# Nanobody substitutions against nucleoside 2-deoxyribosyltransferase

Target, nucleoside 2-deoxyribosyltransferase from Burkholderiaceae: MKLYLAGPMTGLSKLNLRAFHEEAARLRAMGYEIANPVEFNVDRNAGWQACMRVDIPELVKCDGVRMLGDWESSPDATLERHIAMKLGMKVEYARQMMV

Starting nanobody, numbered sequentially: QVQLQESGGGLVQPGGSLRLSCAASGSIDIIYFMGWYRQAPGKQREQVATINFVGRTVYADSVKGRFTISRDNAKNTVYLQMNSLKPEDTAVYYCNALGDDDDGDNFDSWGQGTQVTVSS

This is the structural model for those sequences.
């Protein structure tokens, strides 16, 4: 089962790089195959559109998406969740959702 | 603190080769990205090549096929092999590293630069 990590990431200089790196390591230790955007984005100055052009192809190859803690504040994570839902992909959350 | 030290710059004839090195030292937990940037007189600094911690690379269009970036994670060192050099490659080349130190604080460090001159 391959999961894509989605969460707040606006360029490579954001403080959230550690959160993506650590969650990928944790899930891989549990036996998951992980698509981690930090690992396939290499242009630290890329704008939102360029990042999404790299990320969306990797997202749609996955079986599901794992939403990191503060994903609601991220336009790119929100879009990725929407795509995953429309494609019938599994949607998981790192943080328990309020009901 | 993280310090970057470039080496390998110099004067070379058109068509020649140079290899730049940049070693990162100090309190380093992980380096997510290392890269080379360049700045010619009167121009803005531009990206030449970057490499992330899993080995993926990106190159400026003007250097694709001529330059190769690589890194040695054990030495926290990045290299730029520059082949088929042209006068337009003349610039100060800067090393950059983005990572986390041993205290978990983010760092975005730059070297002092090394001059590359391609001239007859």

All structures and binding changes here are computed predictions, and none has been confirmed by measurement.

## Design 1

The starting nanobody has no reliable pose, so the contacts of its CDR2 residue T50 are unknown. Does binding go up, go down or stay flat after T50V?

Prediction: Up, by a lot. A pose emerges with V50 against the target's loop residue V42. Replacing a hydroxyl with a methyl probably suits this nonpolar neighbor. This design becomes the parent.

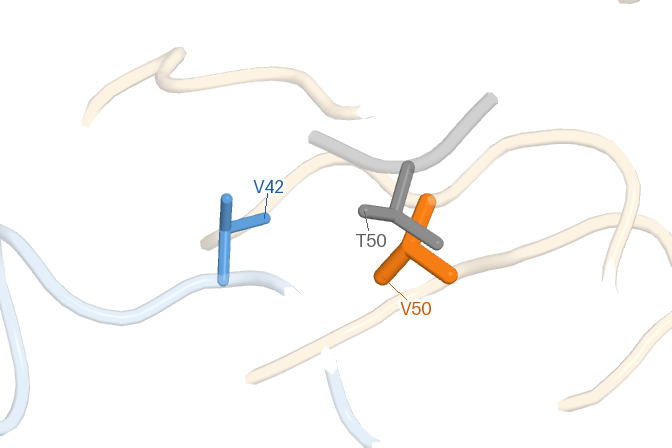
T50V beside V42, with the old side chain gray, the new one orange and the target blue. Each close-up shows one of several predicted models, with close polar atoms joined by dashes; the text follows the consensus of the predictions, so the two can differ.

## Design 2

Y32 (CDR1) lies against target L17 and H21, F53 (CDR2) meets V38 and E39, and the backbone of G104 (CDR3) hydrogen-bonds to R18. Does Y32R/F53Y/G104D raise, lower or preserve binding?

Prediction: It lowers it sharply, and the parent stays. The pose shifts: R32 keeps only L17, Y53 moves to L17, H21 and V38, and D104 has no stable partner. The new charges may unsettle the fit.

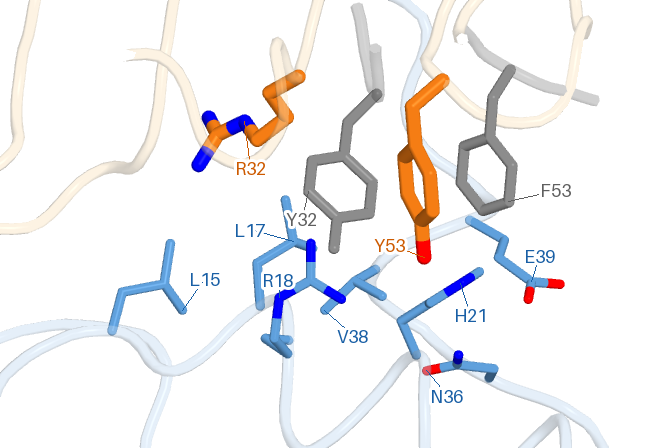
F53Y and Y32R near target L17, H21, V38 and E39.

## Design 3

N106 (CDR3) only grazes target S13 and L15. If the parent acquires N106M, which way does binding move?

Prediction: Probably nowhere. M106 rests against target K14, but this contact apparently adds little here. The parent is unchanged.

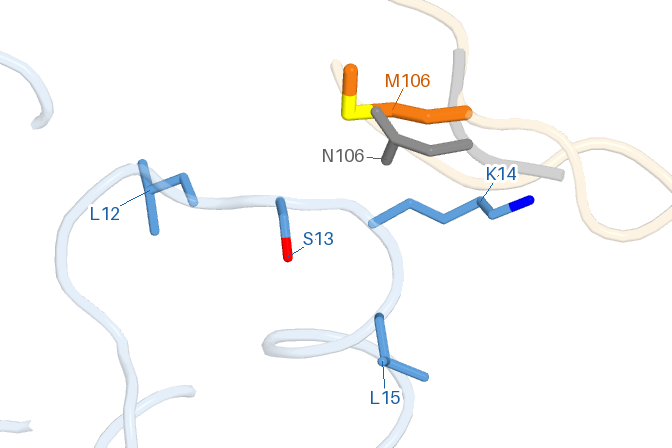
N106M near target S13, K14 and L15.

## Design 4

In CDR2, N52 hydrogen-bonds to the target's E39 backbone and touches V42, R56 leans on F40, and V58 meets V42 and D43. Is N52S/R56N/V58F bad news for binding?

Prediction: No, it is good news, and this becomes the parent. S52 makes little contact, N56 takes over the backbone bond, and F58 covers V42 and D43, perhaps more fully than valine. Binder D29 gains a salt bridge to R18, while F53 leaves V38 and E39. No substitution can be credited individually.

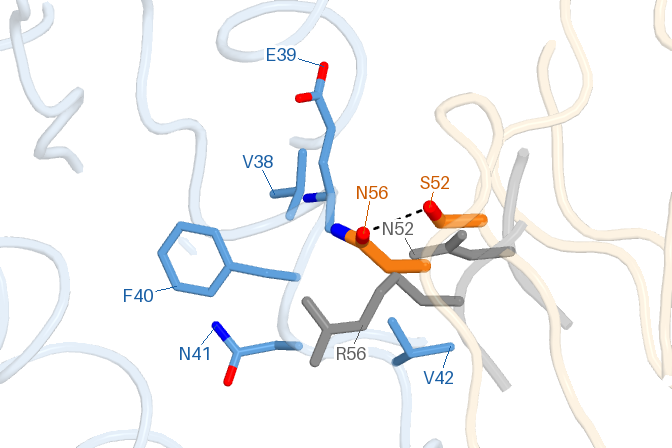
N52S and R56N near target E39, F40 and V42.

## Design 5

D29 (CDR1) pairs with target R18, N56 bonds to the E39 backbone, and F58 covers V42 and D43. How would a binder carrying D29Y/N56G/F58L fare against the parent?

Prediction: Likely far worse, so the parent stays. L58 keeps the same partners, but Y29 and G56 barely reach the target. Losing the salt bridge and the backbone bond plausibly explains the drop.

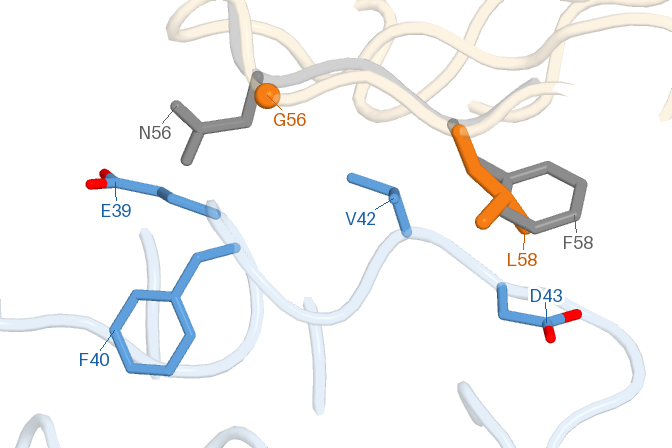
F58L and N56G near target E39, V42 and D43.

## Design 6

I30 (CDR1) sits against H21 on a target helix. Is binding up, down or flat after I30Y?

Prediction: Flat, and the substitution is not kept. Y30 also sits against H21. Target R18 trades its salt bridge with binder D29 for a bond to the G104 backbone, changes that may cancel.

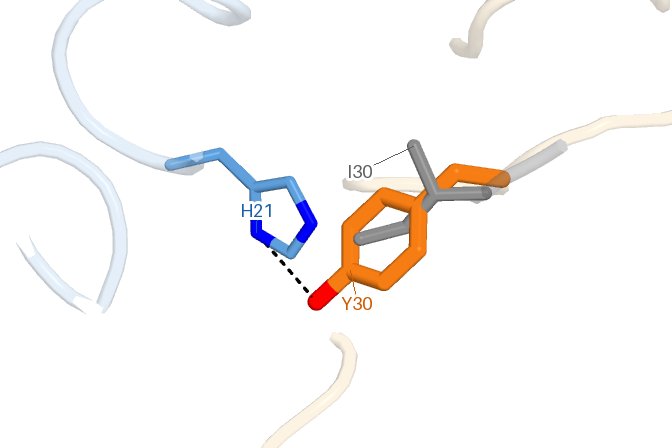
I30Y beside target H21.

## Design 7

D29 pairs with target R18, S52 skims E39 and V42, and N56 bonds to the E39 backbone. Indicate whether D29W/S52V/N56R raises, lowers or preserves binding.

Prediction: It lowers it greatly, and the parent stays. W29 lies against R18 and V52 against E39, while R56 just brushes F40. Binder framework residue Q47 also loses its bonds to D43 and R44. The new packing seems a poor substitute for these polar links.

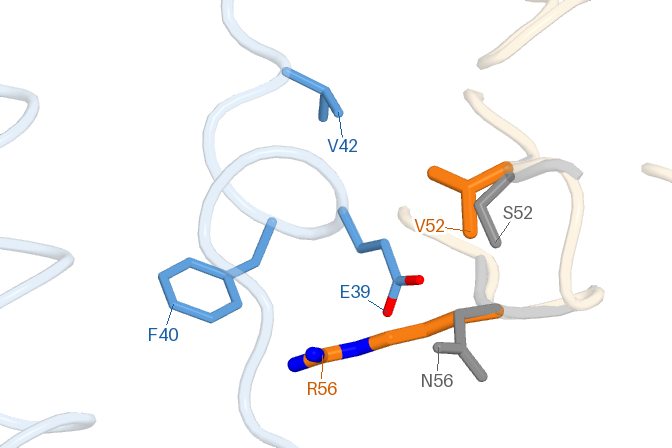
N56R and S52V near target E39, F40 and V42, with the old binder laid onto the new pose.

## Design 8

I30 touches target H21, F53 has no stable partner, and N106 now rests on K14. If the parent acquires I30Y/F53L/N106M, where does binding go?

Prediction: Upward, most likely, and this becomes the parent. Y30 spans R18 and H21, L53 reaches H21, and M106 stays on K14. Fuller coverage of the helix may help. I30Y and N106M were each neutral alone, which points to F53L or the combination, but F53L is not isolated.

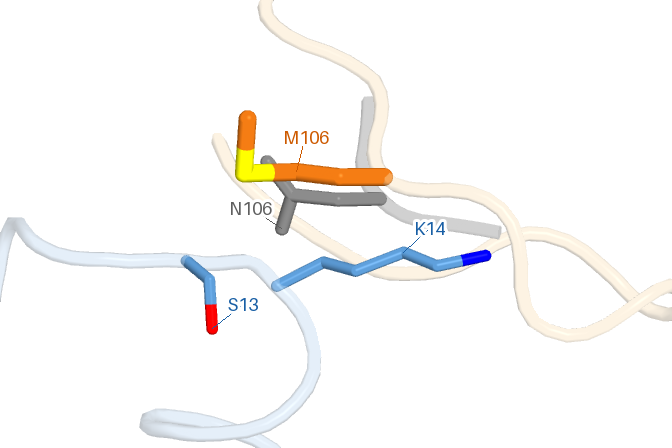
N106M near target S13 and K14.

## Design 9

Y30 spans target R18 and H21, I51 (CDR2) grazes V42, and N56 bonds to the E39 backbone. Does Y30F/I51M/N56R spell trouble for binding?

Prediction: Yes, serious trouble, and the parent stays. F30 keeps only H21, M51 remains peripheral, and R56 leans on F40 in place of the backbone bond. That bond may matter, since Designs 5 and 7 also lose it, though always alongside other changes.

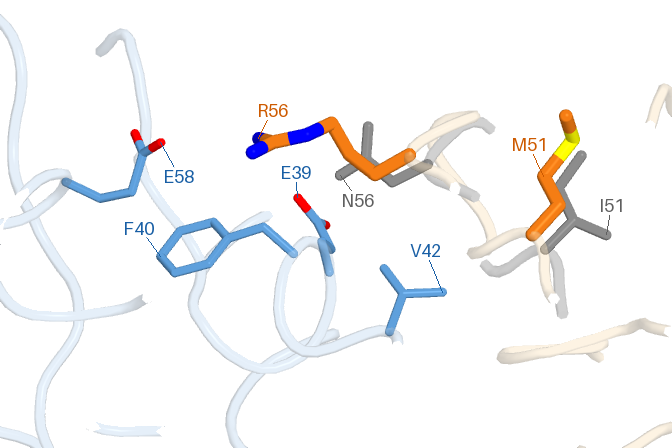
N56R and I51M near target E39, F40 and V42.

## Design 10

Y30 spans target R18 and H21, T57 (CDR2) skims V42, and M106 rests on K14. How would Y30M/T57H/M106Q compare with the parent?

Prediction: Likely worse, so it is set aside. M30 has no lasting contact, H57 still skims V42, and Q106 leaves K14, only grazing L17. The D29 salt bridge to R18 also goes. A looser hold on the helix is the likely cause.

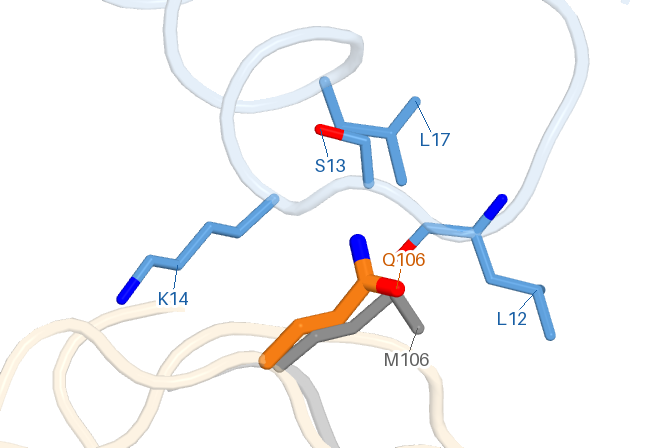
M106Q near target K14 and L17.

## Design 11

Y30 covers target R18 and H21, V50 meets V42 and R44, and M106 rests on K14. Up, down or flat after Y30I/V50T/M106L?

Prediction: Down, and the parent stays. I30 loses steady contact, and L106 only brushes K14 and L17. T50 keeps the same partners but restores the hydroxyl removed in Design 1, probably a poorer match for V42.

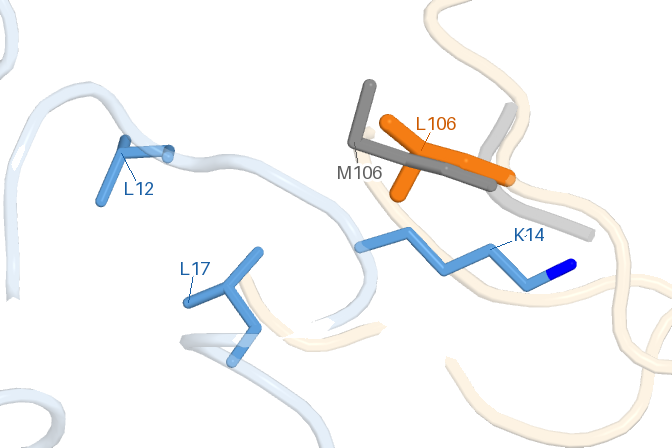
M106L near target L12, K14 and L17.

## Design 12

Y30 covers target R18 and H21, F33 (CDR1) lies against V42 and R44, and G104 grazes R18. Does Y30L/F33Q/G104L raise, lower or preserve binding?

Prediction: It lowers it steeply, and the parent stays. L30 disengages, Q33 hardly reaches the loop, and the D29 salt bridge is lost. The L104 backbone bonds to R18, but this apparently cannot make up for the missing rings.

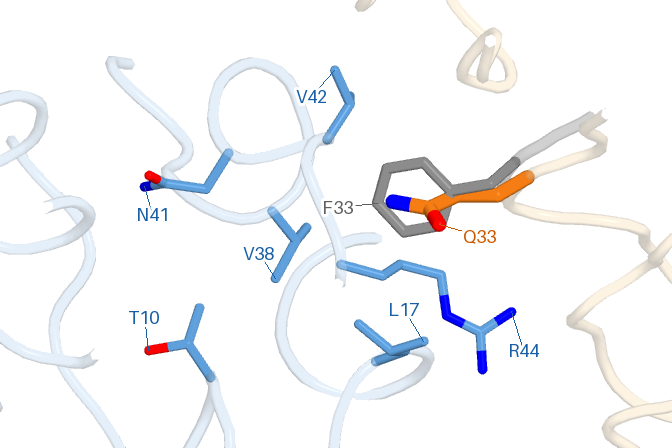
F33Q near target V38, V42 and R44.

## Design 13

F33 lies against V42 and R44 in the target loop. Which way would binding move with F33L alone?

Prediction: Downward, most likely, so F33 stays. L33 touches the same residues, but binder V50 loses its hold on them, and R44 engages binder N96, L98 and D108. The larger, flat ring may seat the loop better than leucine can.

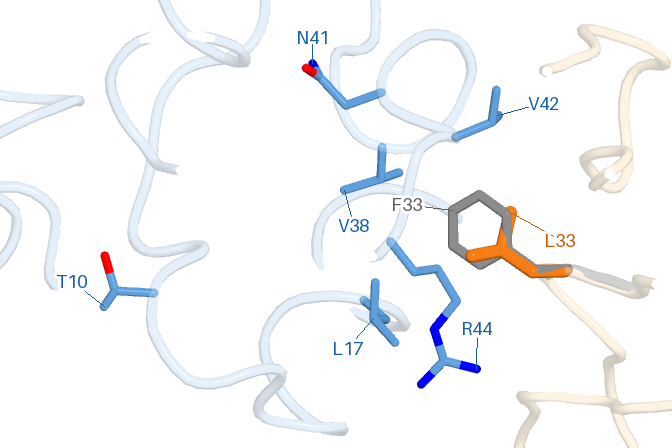
F33L near target V42 and R44.

## Design 14

Y30 meets target R18 and H21, Y32 meets L17 and H21, and F58 covers V42 and D43. Is Y30F/Y32F/F58K bad news for binding?

Prediction: Yes, very bad news, and the parent stays. No reliable pose emerges, so contacts cannot explain the result. Putting a charge beside nonpolar V42 could be costly, as could removing the tyrosine hydroxyls.

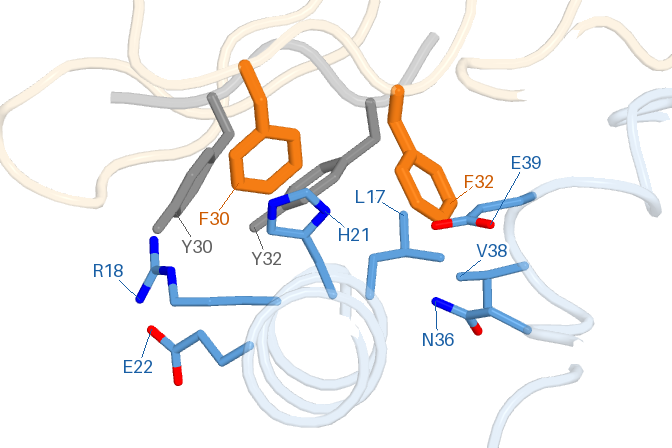
Y32F and Y30F near target L17, R18 and H21.

## Design 15

Y30 covers target R18 and H21, D100 (CDR3) forms a salt bridge with R18, and M106 rests on K14. How would Y30I/D100S/M106L fare against the parent?

Prediction: Likely worse, so it is not kept. I30 disengages, S100 barely reaches R18, and L106 only skims K14. Serine cannot offset arginine's charge, but Design 11 shares the other substitutions and also declines, so the cost of D100S is unclear.

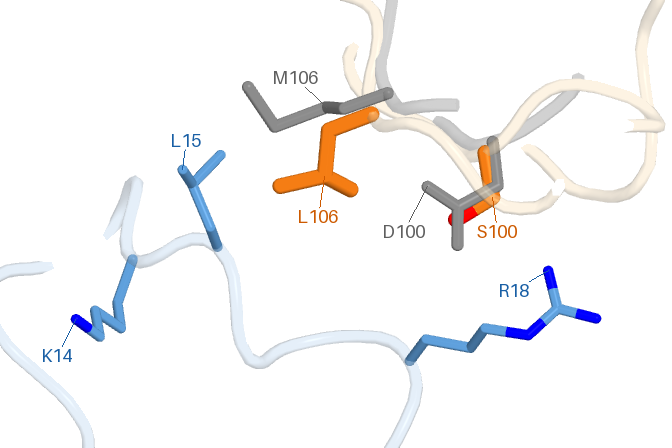
M106L and D100S near target K14 and R18.

## Design 16

V50 meets target V42 and R44, I51 grazes V42, and D100 pairs with R18. Is binding up, down or flat after V50M/I51D/D100E?

Prediction: Far down, and the parent stays. M50, D51 and E100 keep their predecessors' partners, though binder Y30 leaves H21. The contacts explain little. Position 51 usually faces a nanobody's core, where aspartate could disturb CDR2.

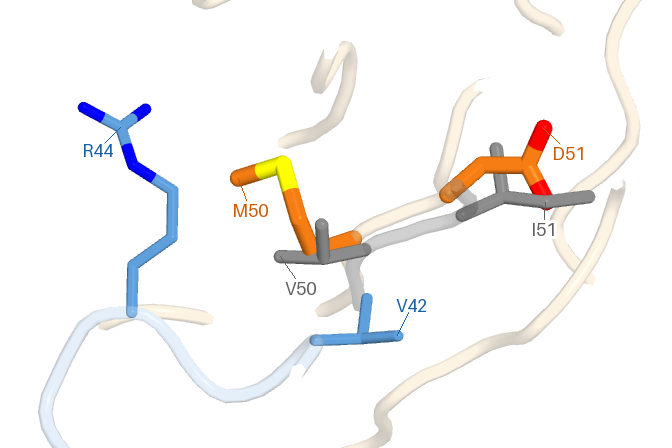
V50M and I51D near target V42 and R44.

## Design 17

F33 lies against target V42 and R44, G104 grazes R18, and M106 rests on K14. Indicate whether F33Q/G104D/M106L raises, lowers or preserves binding.

Prediction: It lowers it heavily, and the parent stays. L106 keeps K14 and the D104 backbone bonds to R18, but binder D29 and Y30 lose R18. Q33 again barely reaches the loop, suggesting that a flexible amide cannot replace the ring.

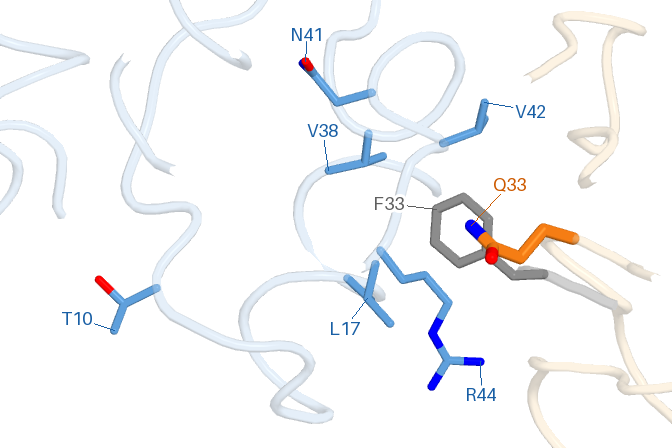
F33Q near target V42 and R44.

## Design 18

V50 meets target V42 and R44, I51 skims V42, and G104 skims R18. If the parent acquires V50L/I51S/G104E, where does binding go?

Prediction: Downward, most likely, and the parent stays. E104 gains a salt bridge to R18, but L50 loses V42 and S51 remains peripheral. A poorer fit in CDR2 may outweigh the new charge pair.

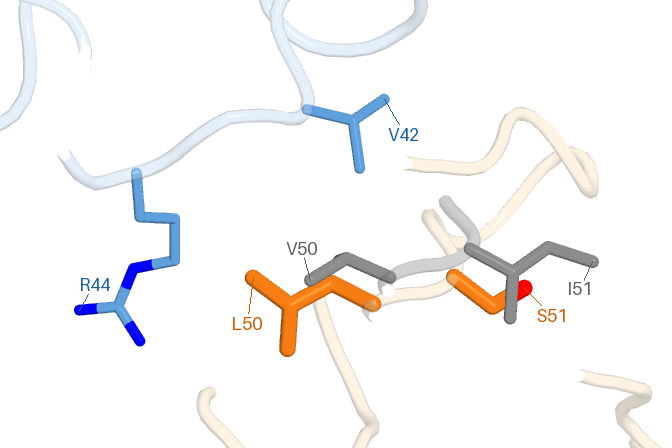
V50L and I51S near target V42 and R44.

## Design 19

F33 rests on target V42 and R44. Would F33R be bad news for binding?

Prediction: Yes, so F33 stays. R33 hydrogen-bonds to the target backbone at V38 and N41 instead. Binder V50 loses R44, F58 loses V42, and N56 loses its E39 bond. As with leucine and glutamine, removing the ring seems to disturb neighboring contacts.

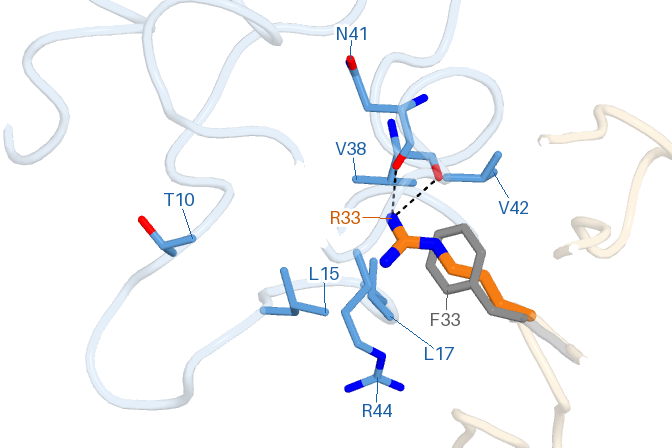
F33R near target V38, N41, V42 and R44.

## What the predictions favor

The best overall is Design 8, which carries I30Y/T50V/N52S/F53L/R56N/V58F/N106M. It is predicted to bind far better than the start, with moderate confidence in its interface.

Its sequence: QVQLQESGGGLVQPGGSLRLSCAASGSIDYIYFMGWYRQAPGKQREQVAVISLVGNTFYADSVKGRFTISRDNAKNTVYLQMNSLKPEDTAVYYCNALGDDDDGDMFDSWGQGTQVTVSS

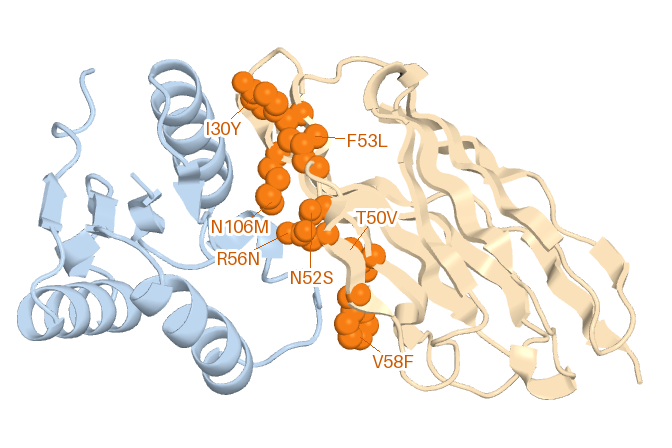
The final complex, with the target pale blue, the binder pale orange and side chains that differ from the start as orange spheres.

At the target's V42 to R44 loop, the predictions favor nonpolar packing: a compact valine at binder position 50 and an aromatic ring at 33, both supported by single substitutions. F58 extends this patch, Q47 bonds to D43 and the R44 backbone, and the amide of N56 bonds to the backbone of nearby E39, which V54 also touches.

Along the target helix, they favor tyrosines at binder positions 30 and 32, with L53 and L98, covering L17, R18 and H21. Acidic D29 and D100 pair with R18, and D105 pairs with K14 beside M106. Support here is less direct, coming from combined substitutions or modelled contacts alone.

The predictions argue against replacing F33, putting threonine back at 50, or giving up D29 or N56. Designs that replace I51 or G104 also decline, though neither change is isolated. Extra polar contacts are no guarantee of progress: bonds from binder N96 and D108 to target R44 recur in designs predicted to bind worse.